# Nanobody recognition of a helix-turn-helix regulator

The surface that the nanobody covered lay across helices and adjoining loops of a helix-turn-helix transcriptional regulator from Bacillota. It combined nonpolar methionine, leucine and isoleucine side chains with a run of acidic residues and several lysines. All structures and binding outcomes described here came from computed predictions of the interface, not from measurement.

Target sequence: MNTKIKEIKMYLKRLRDLREDMDLKQSEIAKILNIQQTVYSRYERGFQNIPLEHLIKLANMYNVSLDYIFGRTNNKKINQ

Starting nanobody (VHH): EVKLVESGGGLVQPGGSLRLSCAASGRVSSIRFQGWYRQTPGKQRDLVAGIFGNESTFYGDSVKGRFTISRDNTKNTVYLQMNSLKPEDTAVYYCAAIGGRDEDGSPRKYWGQGTQVTVSS

Predicted structure:
């Protein structure tokens, strides 16, 4: 499996895990992003690419780095 | 761990105001999300308002513009100011806190005891 495909699979899993760990529904995340729940569901299932602005907002909200979301580190802290 | 103690519920007339408080004690530095949920009999708890560690806020559509969530970090207390109350706001209100992920990735979820809010003439 090449690195790009592995990173794509990892970020979908980490987005779902982060949401479920906070006991948040997909519909609640969708409201935070100002989109329909079905759109957010397609992000998490990989049927629609998440726009960068939404990904950044979620990373900031969850207080994790993009490197963590993409599986380039297991450390959730934002790198500085 | 984290203990949540709620107060401020009660009976008020339509158009009135209440302020709910949720005091947290214990290992509060691990909290990444705090919110207020409400539940009517026979229904699931709904997230009414929330505040994240970066201080972003969430409000349910039915309360936006009427309810305000805030946090006093010196008292480890989250408030819900409820204005222009309506009979449909009648519910048990629960405070919740969700711990941030630590290095082992095991977040913790904590609930208060619930406080009744009744809006009736």
């Amino acid at each position: 499996m090449n690195t790009k495909i592995k990173e794509i699979k990892m970020y979908l899993k980490r987005l779902r895990d982060l949401r479920e760990d906070m006991d948040l529904k997909q519909s609640e995340i969708a409201k935070i992003l100002n989109i329909q729940q079905t759109v957010y569901s397609r992000y998490e299932r990989g049927f629609q690419n998440i726009p960068l602005e939404h990904l950044i907002k979620l990373a900031n909200m969850y207080n994790v780095s993009l490197d963590y979301i993409f599986g380039r580190t297991n450390n959730k802290k934002i790198n500085q | 761990e984290v203990k949540l103690v709620e107060s401020g519920g009660g009976l008020v007339q339509p158009g009135g105001s209440l302020r709910l408080s949720c005091a947290a004690s214990g290992r509060v530095s691990s909290i990444r999300f705090q919110g207020w949920y409400r539940q009517t009999p026979g229904k699931q708890r709904d997230l009414v308002a929330g505040i994240f560690g970066n201080e972003s806020t969430f409000y349910g559509d039915s309360v936006k513009g009427r309810f305000t969530i805030s946090r006093d970090n010196t008292k480890n207390t989250v408030y819900l100011q409820m204005n222009s109350l309506k009979p449909e706001d009648t519910a048990v209100y629960y405070c919740a806190a969700i711990g941030g992920r630590d290095e082992d990735g095991s977040p913790r979820k904590y609930w208060g005891q619930g406080t009744q809010v009744t809006v009736s003439s």

Residues are numbered sequentially along each chain, not by an antibody convention. A script chose the substitutions, all of them in the binder, and each trial was built on and compared with the working design, meaning the best one up to that point.

## Trial 1: Gly105Glu

Gly105Glu in CDR3 raised predicted affinity greatly and became the working design. The starting nanobody could not be placed reliably on the target, whereas this variant could. Yet Glu105 made no lasting contact with the target, so the contacts did not explain the gain. Replacing a flexible glycine may have restricted the shape of the loop.

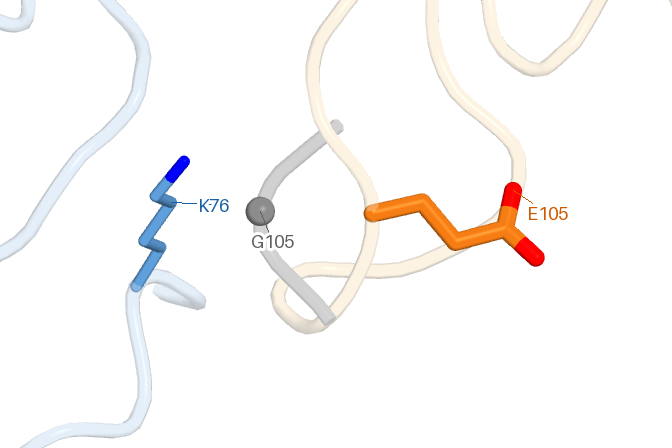
Gly105Glu is shown with target Lys76, with the old residue in gray, the new side chain in orange and the target in blue. The close-ups each come from a single predicted structure, whose polar contacts are dashed; the discussion ignores those that don't recur across predictions.

## Trial 2: Phe58Leu/Pro107Gly

Phe58Leu/Pro107Gly ranked far worse and was dropped. In CDR2, Phe58 had rested against target Glu28, Lys31 and Ile32, while Pro107 in CDR3 had met target Asp21. The variant had no dependable binding position. Either the loss of the broad aromatic face or a looser CDR3 could have been responsible.

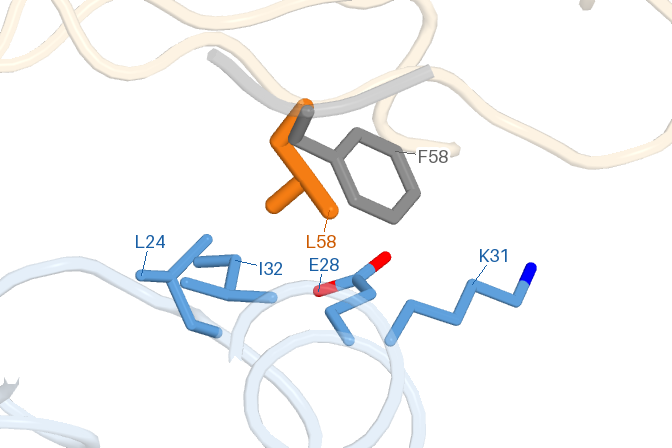
Phe58Leu is shown with target Leu24, Glu28, Lys31 and Ile32.

## Trial 3: Tyr59Trp/Lys109Glu

With Tyr59Trp/Lys109Glu, computed binding went down sharply, and the working design stood. Tyr59 in CDR2 had only grazed target Lys31, but Lys109 in CDR3 had formed a salt bridge with target Asp23. No clear pose remained. Turning that attraction into repulsion was a plausible cause, although the bulkier tryptophan may have contributed.

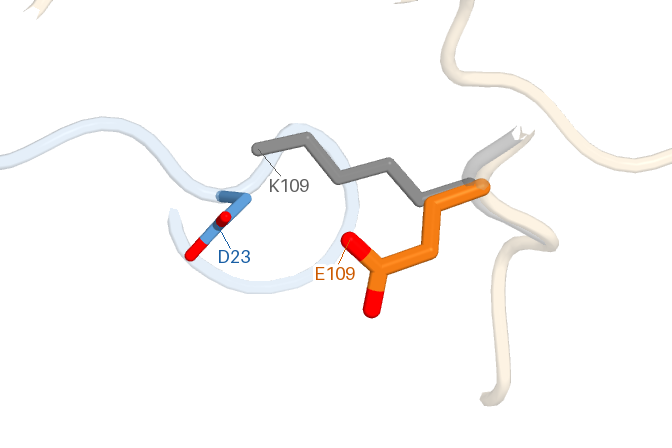
Lys109Glu is shown with target Asp23, the variant superimposed on the earlier pose.

## Trial 4: Phe33Ile

The CDR1 substitution Phe33Ile was expected to hurt binding and was not kept. Phe33 had brushed target Met22 and Leu24, whereas Ile33 lay against target Ile32 and Met61 in a different pose. The branched side chain thus found nonpolar partners, but apparently in an arrangement that suited the whole binder less well.

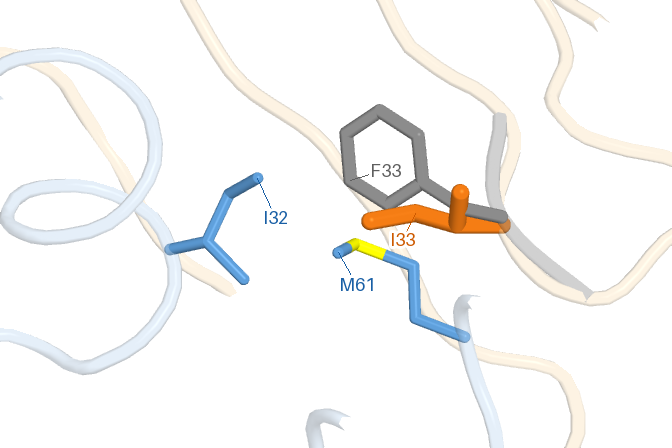
Phe33Ile is shown with target Ile32 and Met61, the old binder superimposed on the new pose.

## Trial 5: Asn54Met/Phe58Tyr

Asn54Met/Phe58Tyr was predicted to bind much more weakly, so both CDR2 substitutions were discarded. Asn54 had sat against target Asn60 and Met61, and Phe58 against target Glu28, Lys31 and Ile32. Afterward, the binder's placement was uncertain. Methionine replaced a short polar group and tyrosine added a hydroxyl needing water or a partner, and either may have fitted poorly.

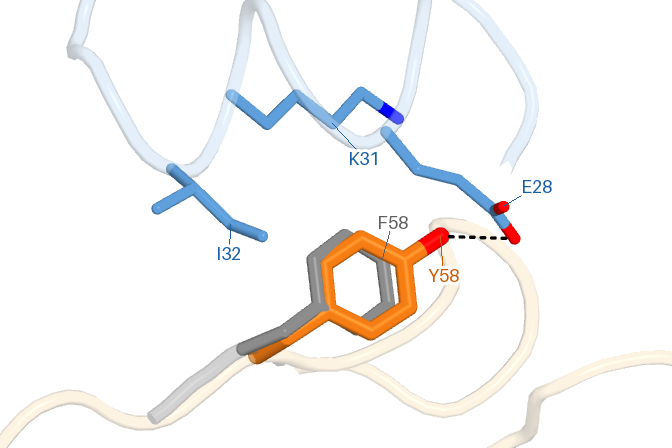
Phe58Tyr is shown with target Glu28, Lys31 and Ile32.

## Trial 6: Arg32Thr

Arg32Thr ranked worse, leaving the working design unchanged. This CDR1 arginine had leaned on target Met22 while lying close to the like charge of target Lys76. Threonine removed that potential repulsion, yet no reliable pose emerged. The long arginine side chain probably contributed more through packing than it cost in charge.

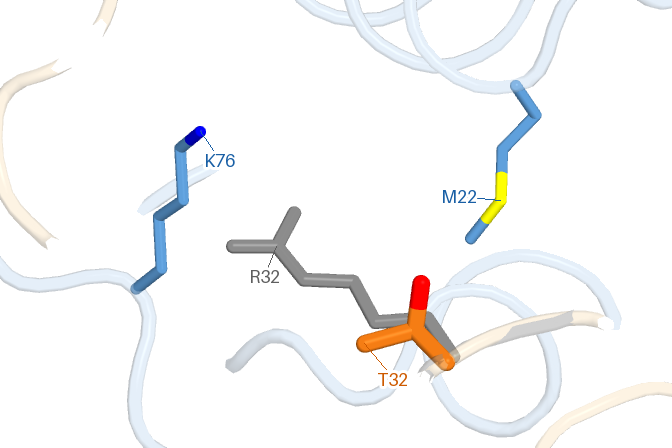
Arg32Thr is shown with target Met22 and Lys76, the variant superimposed on the earlier pose.

## Trial 7: Arg32Gly/Phe52Thr/Lys109Val

After Arg32Gly/Phe52Thr/Lys109Val, predicted affinity fell steeply, and the variant was set aside. Phe52 in CDR2 had covered a hydrophobic patch formed by target Leu24, Ile32 and Met61. Its ring was removed along with the side chains that met target Met22 and Asp23. With so much changed at once, the resulting loss of a defined pose could not be assigned to one substitution.

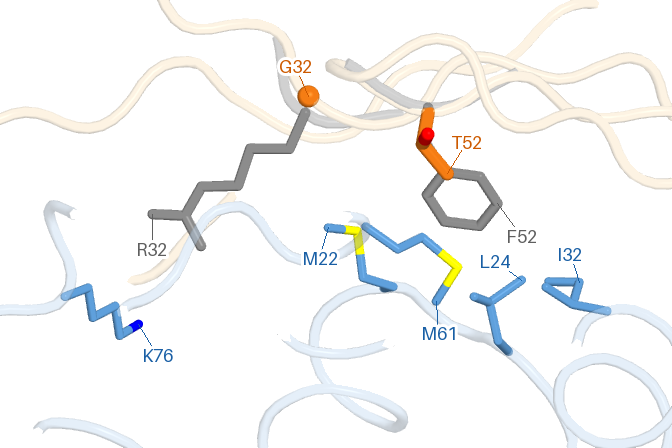
Phe52Thr and Arg32Gly are shown with target Met22, Leu24, Ile32, Met61 and Lys76, the variant superimposed on the earlier pose.

## Trial 8: Lys109Val

Lys109Val alone ranked far worse and was rejected. Lysine had both lain against target Asp23 and paired with its charge. Short, neutral valine could not form that salt bridge, and the binder no longer settled convincingly on the target. This isolated change suggested that the charge pair was an important anchor.

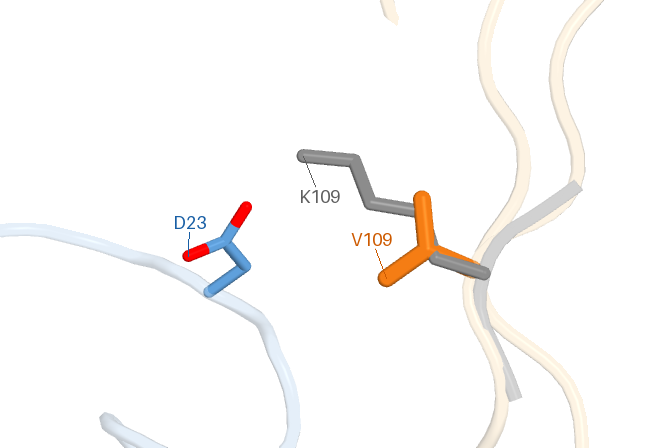
Lys109Val is shown with target Asp23, the variant superimposed on the earlier pose.

## Trial 9: Phe33Ile/Phe52Thr

Phe33Ile/Phe52Thr sent computed binding far down and was not carried forward. It removed the ring that skimmed target Met22 and Leu24 and the ring that covered target Leu24, Ile32 and Met61, leaving the pose unresolved. Because Phe33Ile alone had cost less, the small, polar threonine probably added to the damage.

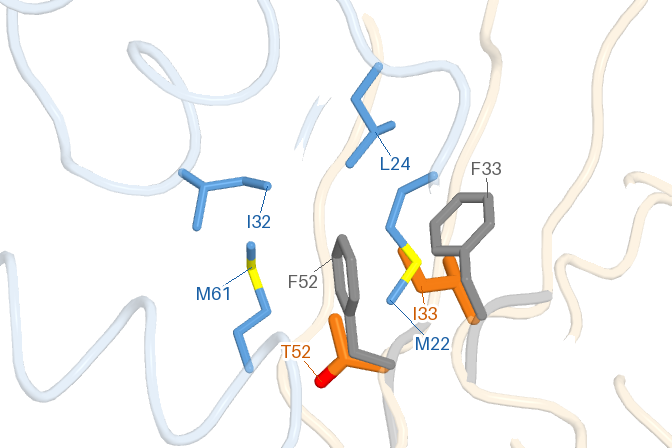
Phe52Thr and Phe33Ile are shown with target Met22, Leu24, Ile32 and Met61, the variant superimposed on the earlier pose.

## Trial 10: Phe52Ile/Pro107Arg/Lys109Ser

Phe52Ile/Pro107Arg/Lys109Ser was expected to hurt severely and was dropped. The original residues had engaged the target's hydrophobic patch, Asp21 and Asp23, respectively, and the variant lacked a trustworthy placement. Isoleucine kept binder position 52 nonpolar, but the simultaneous loss of the proline and lysine obscured whether it could stand in for a ring.

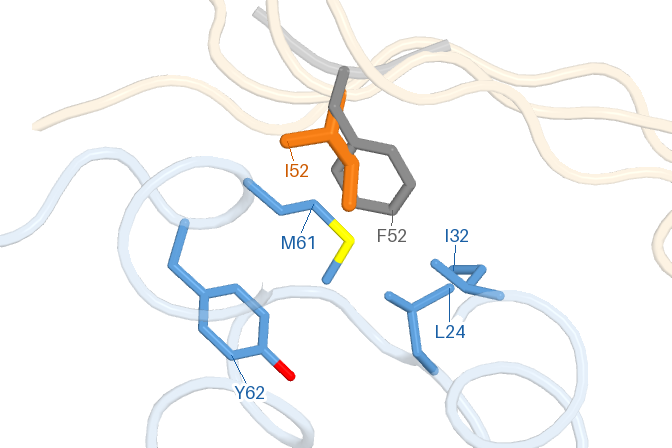
Phe52Ile is shown with target Leu24, Ile32, Met61 and Tyr62, the variant superimposed on the earlier pose.

## Trial 11: Phe52Thr/Thr57Leu/Lys109Ala

The Phe52Thr/Thr57Leu/Lys109Ala variant was predicted to bind far more weakly, and the working design was retained. Thr57 in CDR2 had made only glancing contact with target Ile32. Leucine offered more nonpolar surface there, but no definite pose was found. Losing the Phe52 ring and the Lys109 salt bridge probably outweighed any benefit.

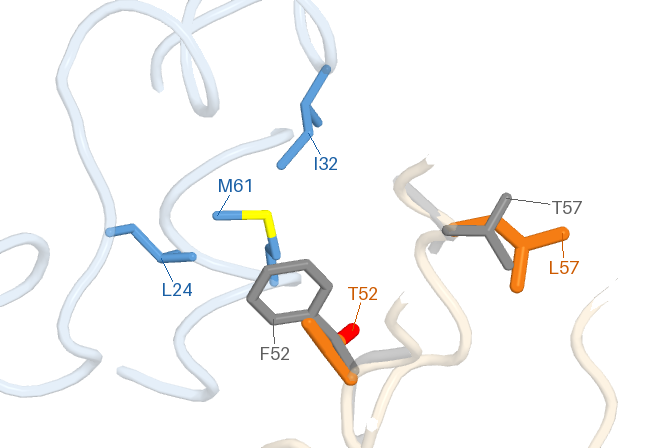
Phe52Thr and Thr57Leu are shown with target Leu24, Ile32 and Met61, the variant superimposed on the earlier pose.

## Trial 12: Gly53Arg/Ser56Thr

With Gly53Arg/Ser56Thr, predicted affinity rose, and both CDR2 substitutions joined Glu105 in the working design. Ser56 had scarcely reached target Met61, whereas Thr56 sat against it, plausibly through its added methyl group. Neither glycine nor arginine at binder position 53 held a steady contact at this stage. Closer packing was the visible change, but an indirect contribution from arginine remained possible.

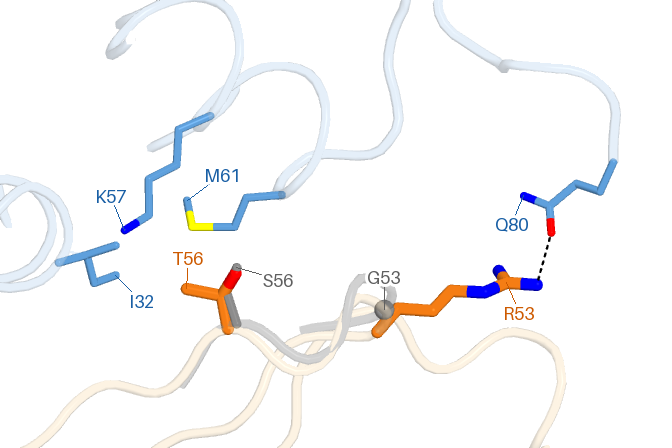
Ser56Thr and Gly53Arg are shown with target Ile32, Lys57, Met61 and Gln80.

## Trial 13: Asn54Asp/Ile98Arg/Gly99Leu

Asn54Asp/Ile98Arg/Gly99Leu was predicted to bind more tightly and became the working design. In CDR3, Arg98 preserved isoleucine's contact with target Met22 and added a salt bridge to target Asp23. Its hydrocarbon stem and charged tip seemed well matched to these neighbors. Leu99 lightly touched target Met22, where glycine had made no stable contact, and Asp54 pressed against target Asn60 and Met61, which Asn54 had by then only grazed.

Elsewhere, binder Arg32 gained hydrogen bonds to the backbone of target Tyr62 and Asn63, and binder Tyr37 gained one to the backbone of target Asp23. No single substitution could be credited with the improvement.

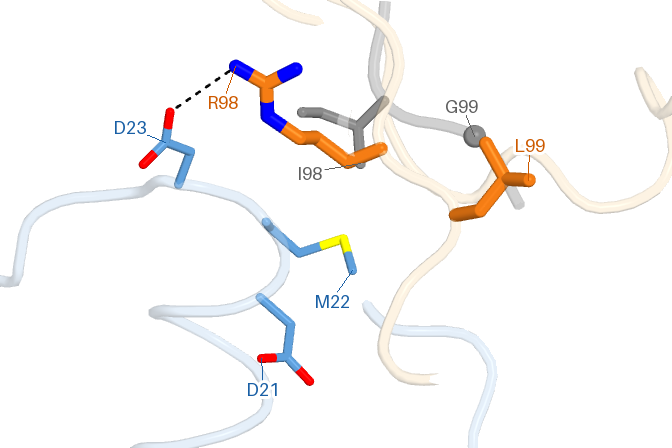
Ile98Arg and Gly99Leu are shown with target Asp21, Met22 and Asp23.

## Trial 14: Arg32Asn/Phe52Thr/Arg101Phe

Arg32Asn/Phe52Thr/Arg101Phe ranked far worse and was discarded. Arg101 in CDR3 had made a salt bridge with target Asp21 and a backbone hydrogen bond to target Lys76. Phe101 exchanged these for packing against target Leu18, Asp21, Tyr68 and Lys76. Asn32 kept the hydrogen bond to target Tyr62 but lost the one to Asn63, and Thr52 touched target Met22 and Met61 while giving up Leu24 and Ile32.

Binder Thr56 and Phe58 picked up contacts on the hydrophobic patch, but binder Tyr37, Leu47 and Phe58 lost theirs with target Asp23, Glu28 and Lys31, respectively. The new packing apparently failed to make up for the losses.

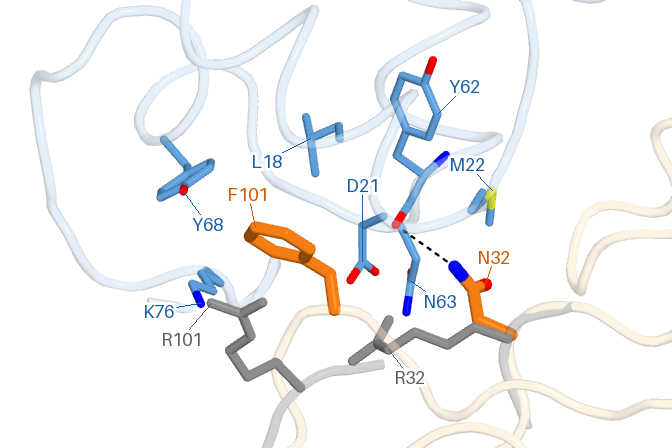
Arg101Phe and Arg32Asn are shown with target Leu18, Asp21, Met22, Tyr62, Asn63, Tyr68 and Lys76, the old binder superimposed on the new pose.

## Trial 15: Arg101Phe

With Arg101Phe by itself, computed binding went down, so arginine stayed. The ring rested on target Leu18 and Lys76, but the salt bridge to target Asp21 and the backbone hydrogen bond to Lys76 disappeared. So did the hydrogen bonds from binder Arg32 and Tyr37 to the target backbone, suggesting that Arg101 helped align the wider interface. The steeper fall in the preceding trial implied a further cost from Arg32Asn, Phe52Thr or both.

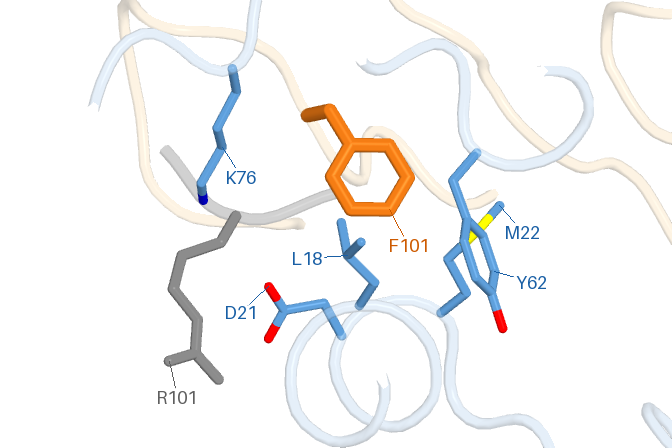
Arg101Phe is shown with target Leu18, Asp21, Met22, Tyr62 and Lys76, the old binder superimposed on the new pose.

## Trial 16: Arg53Lys/Thr56Asn/Arg101Leu

Arg53Lys/Thr56Asn/Arg101Leu brought a large fall in predicted affinity and was not kept. Arg53 now lay against target Asn63, which lysine hardly reached. Asn56 retained contact with target Met61 but lost threonine's hydrogen bond and packing with target Lys57. Leu101 touched target Leu18, Asp21 and Lys76 and preserved the backbone hydrogen bond, but not the salt bridge.

Binder Phe33 and Phe52 gained contact with target Met22, while binder Arg32, Tyr37 and Pro107 lost their links to target Asn63, Asp23 and Asp21, respectively. Again, nonpolar contact seemed a poor exchange for polar pairing.

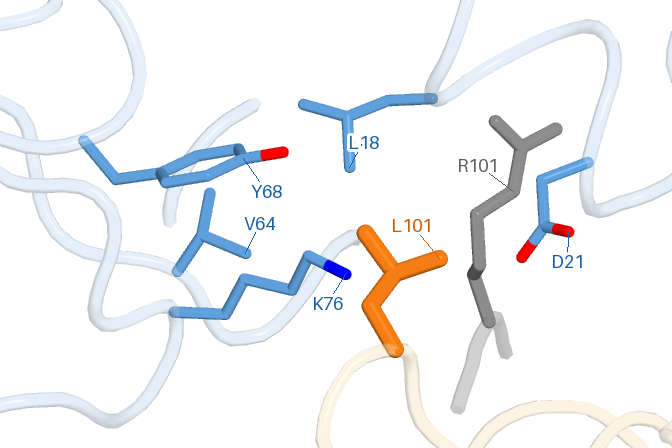
Arg101Leu is shown with target Leu18, Asp21, Val64, Tyr68 and Lys76, the old binder superimposed on the new pose.

## Trial 17: Asp54His/Gly100Asn/Arg101His

Asp54His/Gly100Asn/Arg101His was expected to hurt greatly and was rejected. Asp54 had met target Asn60 and Met61, and Gly100 in CDR3 had skimmed target Asp21, Met22 and Lys76. The variant could not be positioned with confidence. Larger residues may have crowded these sites, and histidine, short and mostly neutral, was unlikely to replace Arg101 opposite target Asp21.

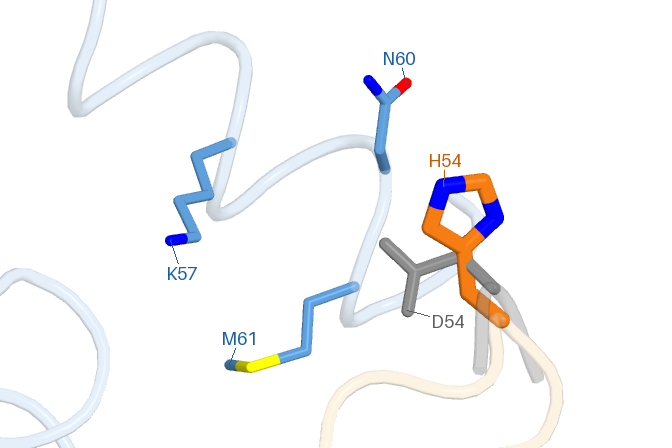
Asp54His is shown with target Lys57, Asn60 and Met61.

## Trial 18: Phe52Thr/Gly100Ala/Arg101Glu

Phe52Thr/Gly100Ala/Arg101Glu ranked far worse, and the working design stood. The substitutions took the ring off the target's hydrophobic patch, added a methyl group where glycine had approached the surface, and gave the partner of target Asp21 a negative charge. No credible pose survived. Lost packing and charge repulsion were likely causes, though their shares could not be separated.

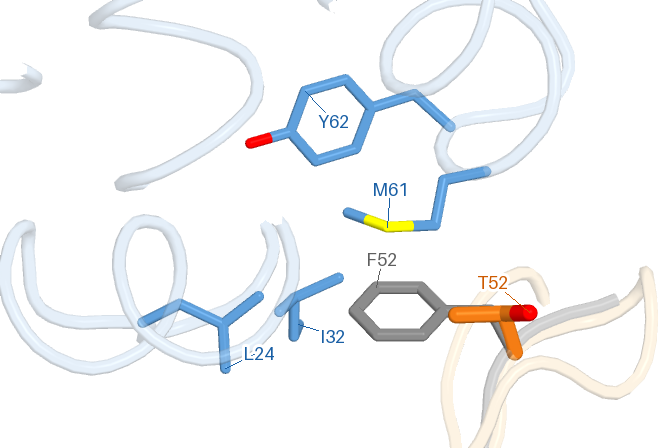
Phe52Thr is shown with target Leu24, Ile32, Met61 and Tyr62, the variant superimposed on the earlier pose.

## The final design

The best design was that of trial 13, carrying Gly53Arg/Asn54Asp/Ser56Thr/Ile98Arg/Gly99Leu/Gly105Glu. It ranked far better than the starting nanobody, and its interface was predicted with confidence.

Final sequence: EVKLVESGGGLVQPGGSLRLSCAASGRVSSIRFQGWYRQTPGKQRDLVAGIFRDETTFYGDSVKGRFTISRDNTKNTVYLQMNSLKPEDTAVYYCAARLGRDEDESPRKYWGQGTQVTVSS

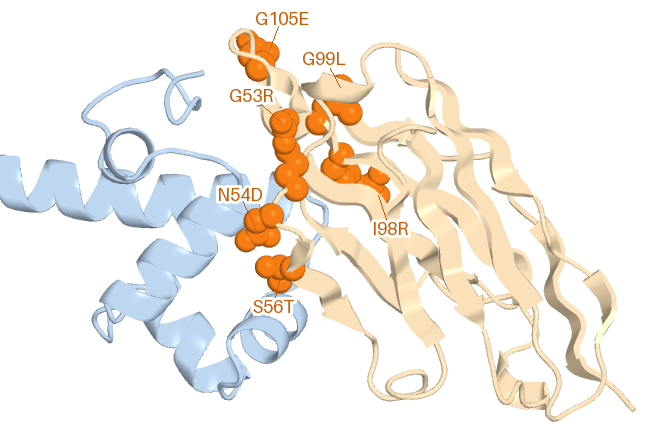
The whole final complex is shown with the target in pale blue, the binder in pale orange and the side chains that differ from the start as orange spheres.

## What this target wanted from a binder

The predictions favored long, positively charged side chains facing the target's acidic stretch. Binder Arg101 paired with target Asp21, while Arg98 and Lys109 paired with target Asp23, and Lys109 also hydrogen-bonded to the backbone of target Glu20. Single substitutions supported Lys109 and Arg101 directly, as they did binder Arg32, which lay on target Met22 and bonded to the backbone of target Tyr62 and Asn63.

Over the nonpolar surface, the favored design used aromatic rings: Phe33 on target Leu24, Phe52 on target Leu24, Ile32 and Met61, and Phe58 on target Glu28, Lys31 and Ile32. Nearby, compact Asp54 and Thr56 met target Met61, and Arg53 reached target Asn63, although all evidence on these CDR2 positions came from combined substitutions. Framework Tyr37, Leu47 and Asp61 engaged target Asp23, Glu28 and Lys31 but were never varied. Glutamate was strongly preferred to glycine at binder position 105 despite making no steady contact.

The predictions argued against neutralizing or reversing the charges at binder positions 101 and 109, shortening Arg32, or replacing the phenylalanines with smaller residues. They also disfavored buying extra hydrophobic contact at the price of a salt bridge and the hydrogen bonds that accompanied it.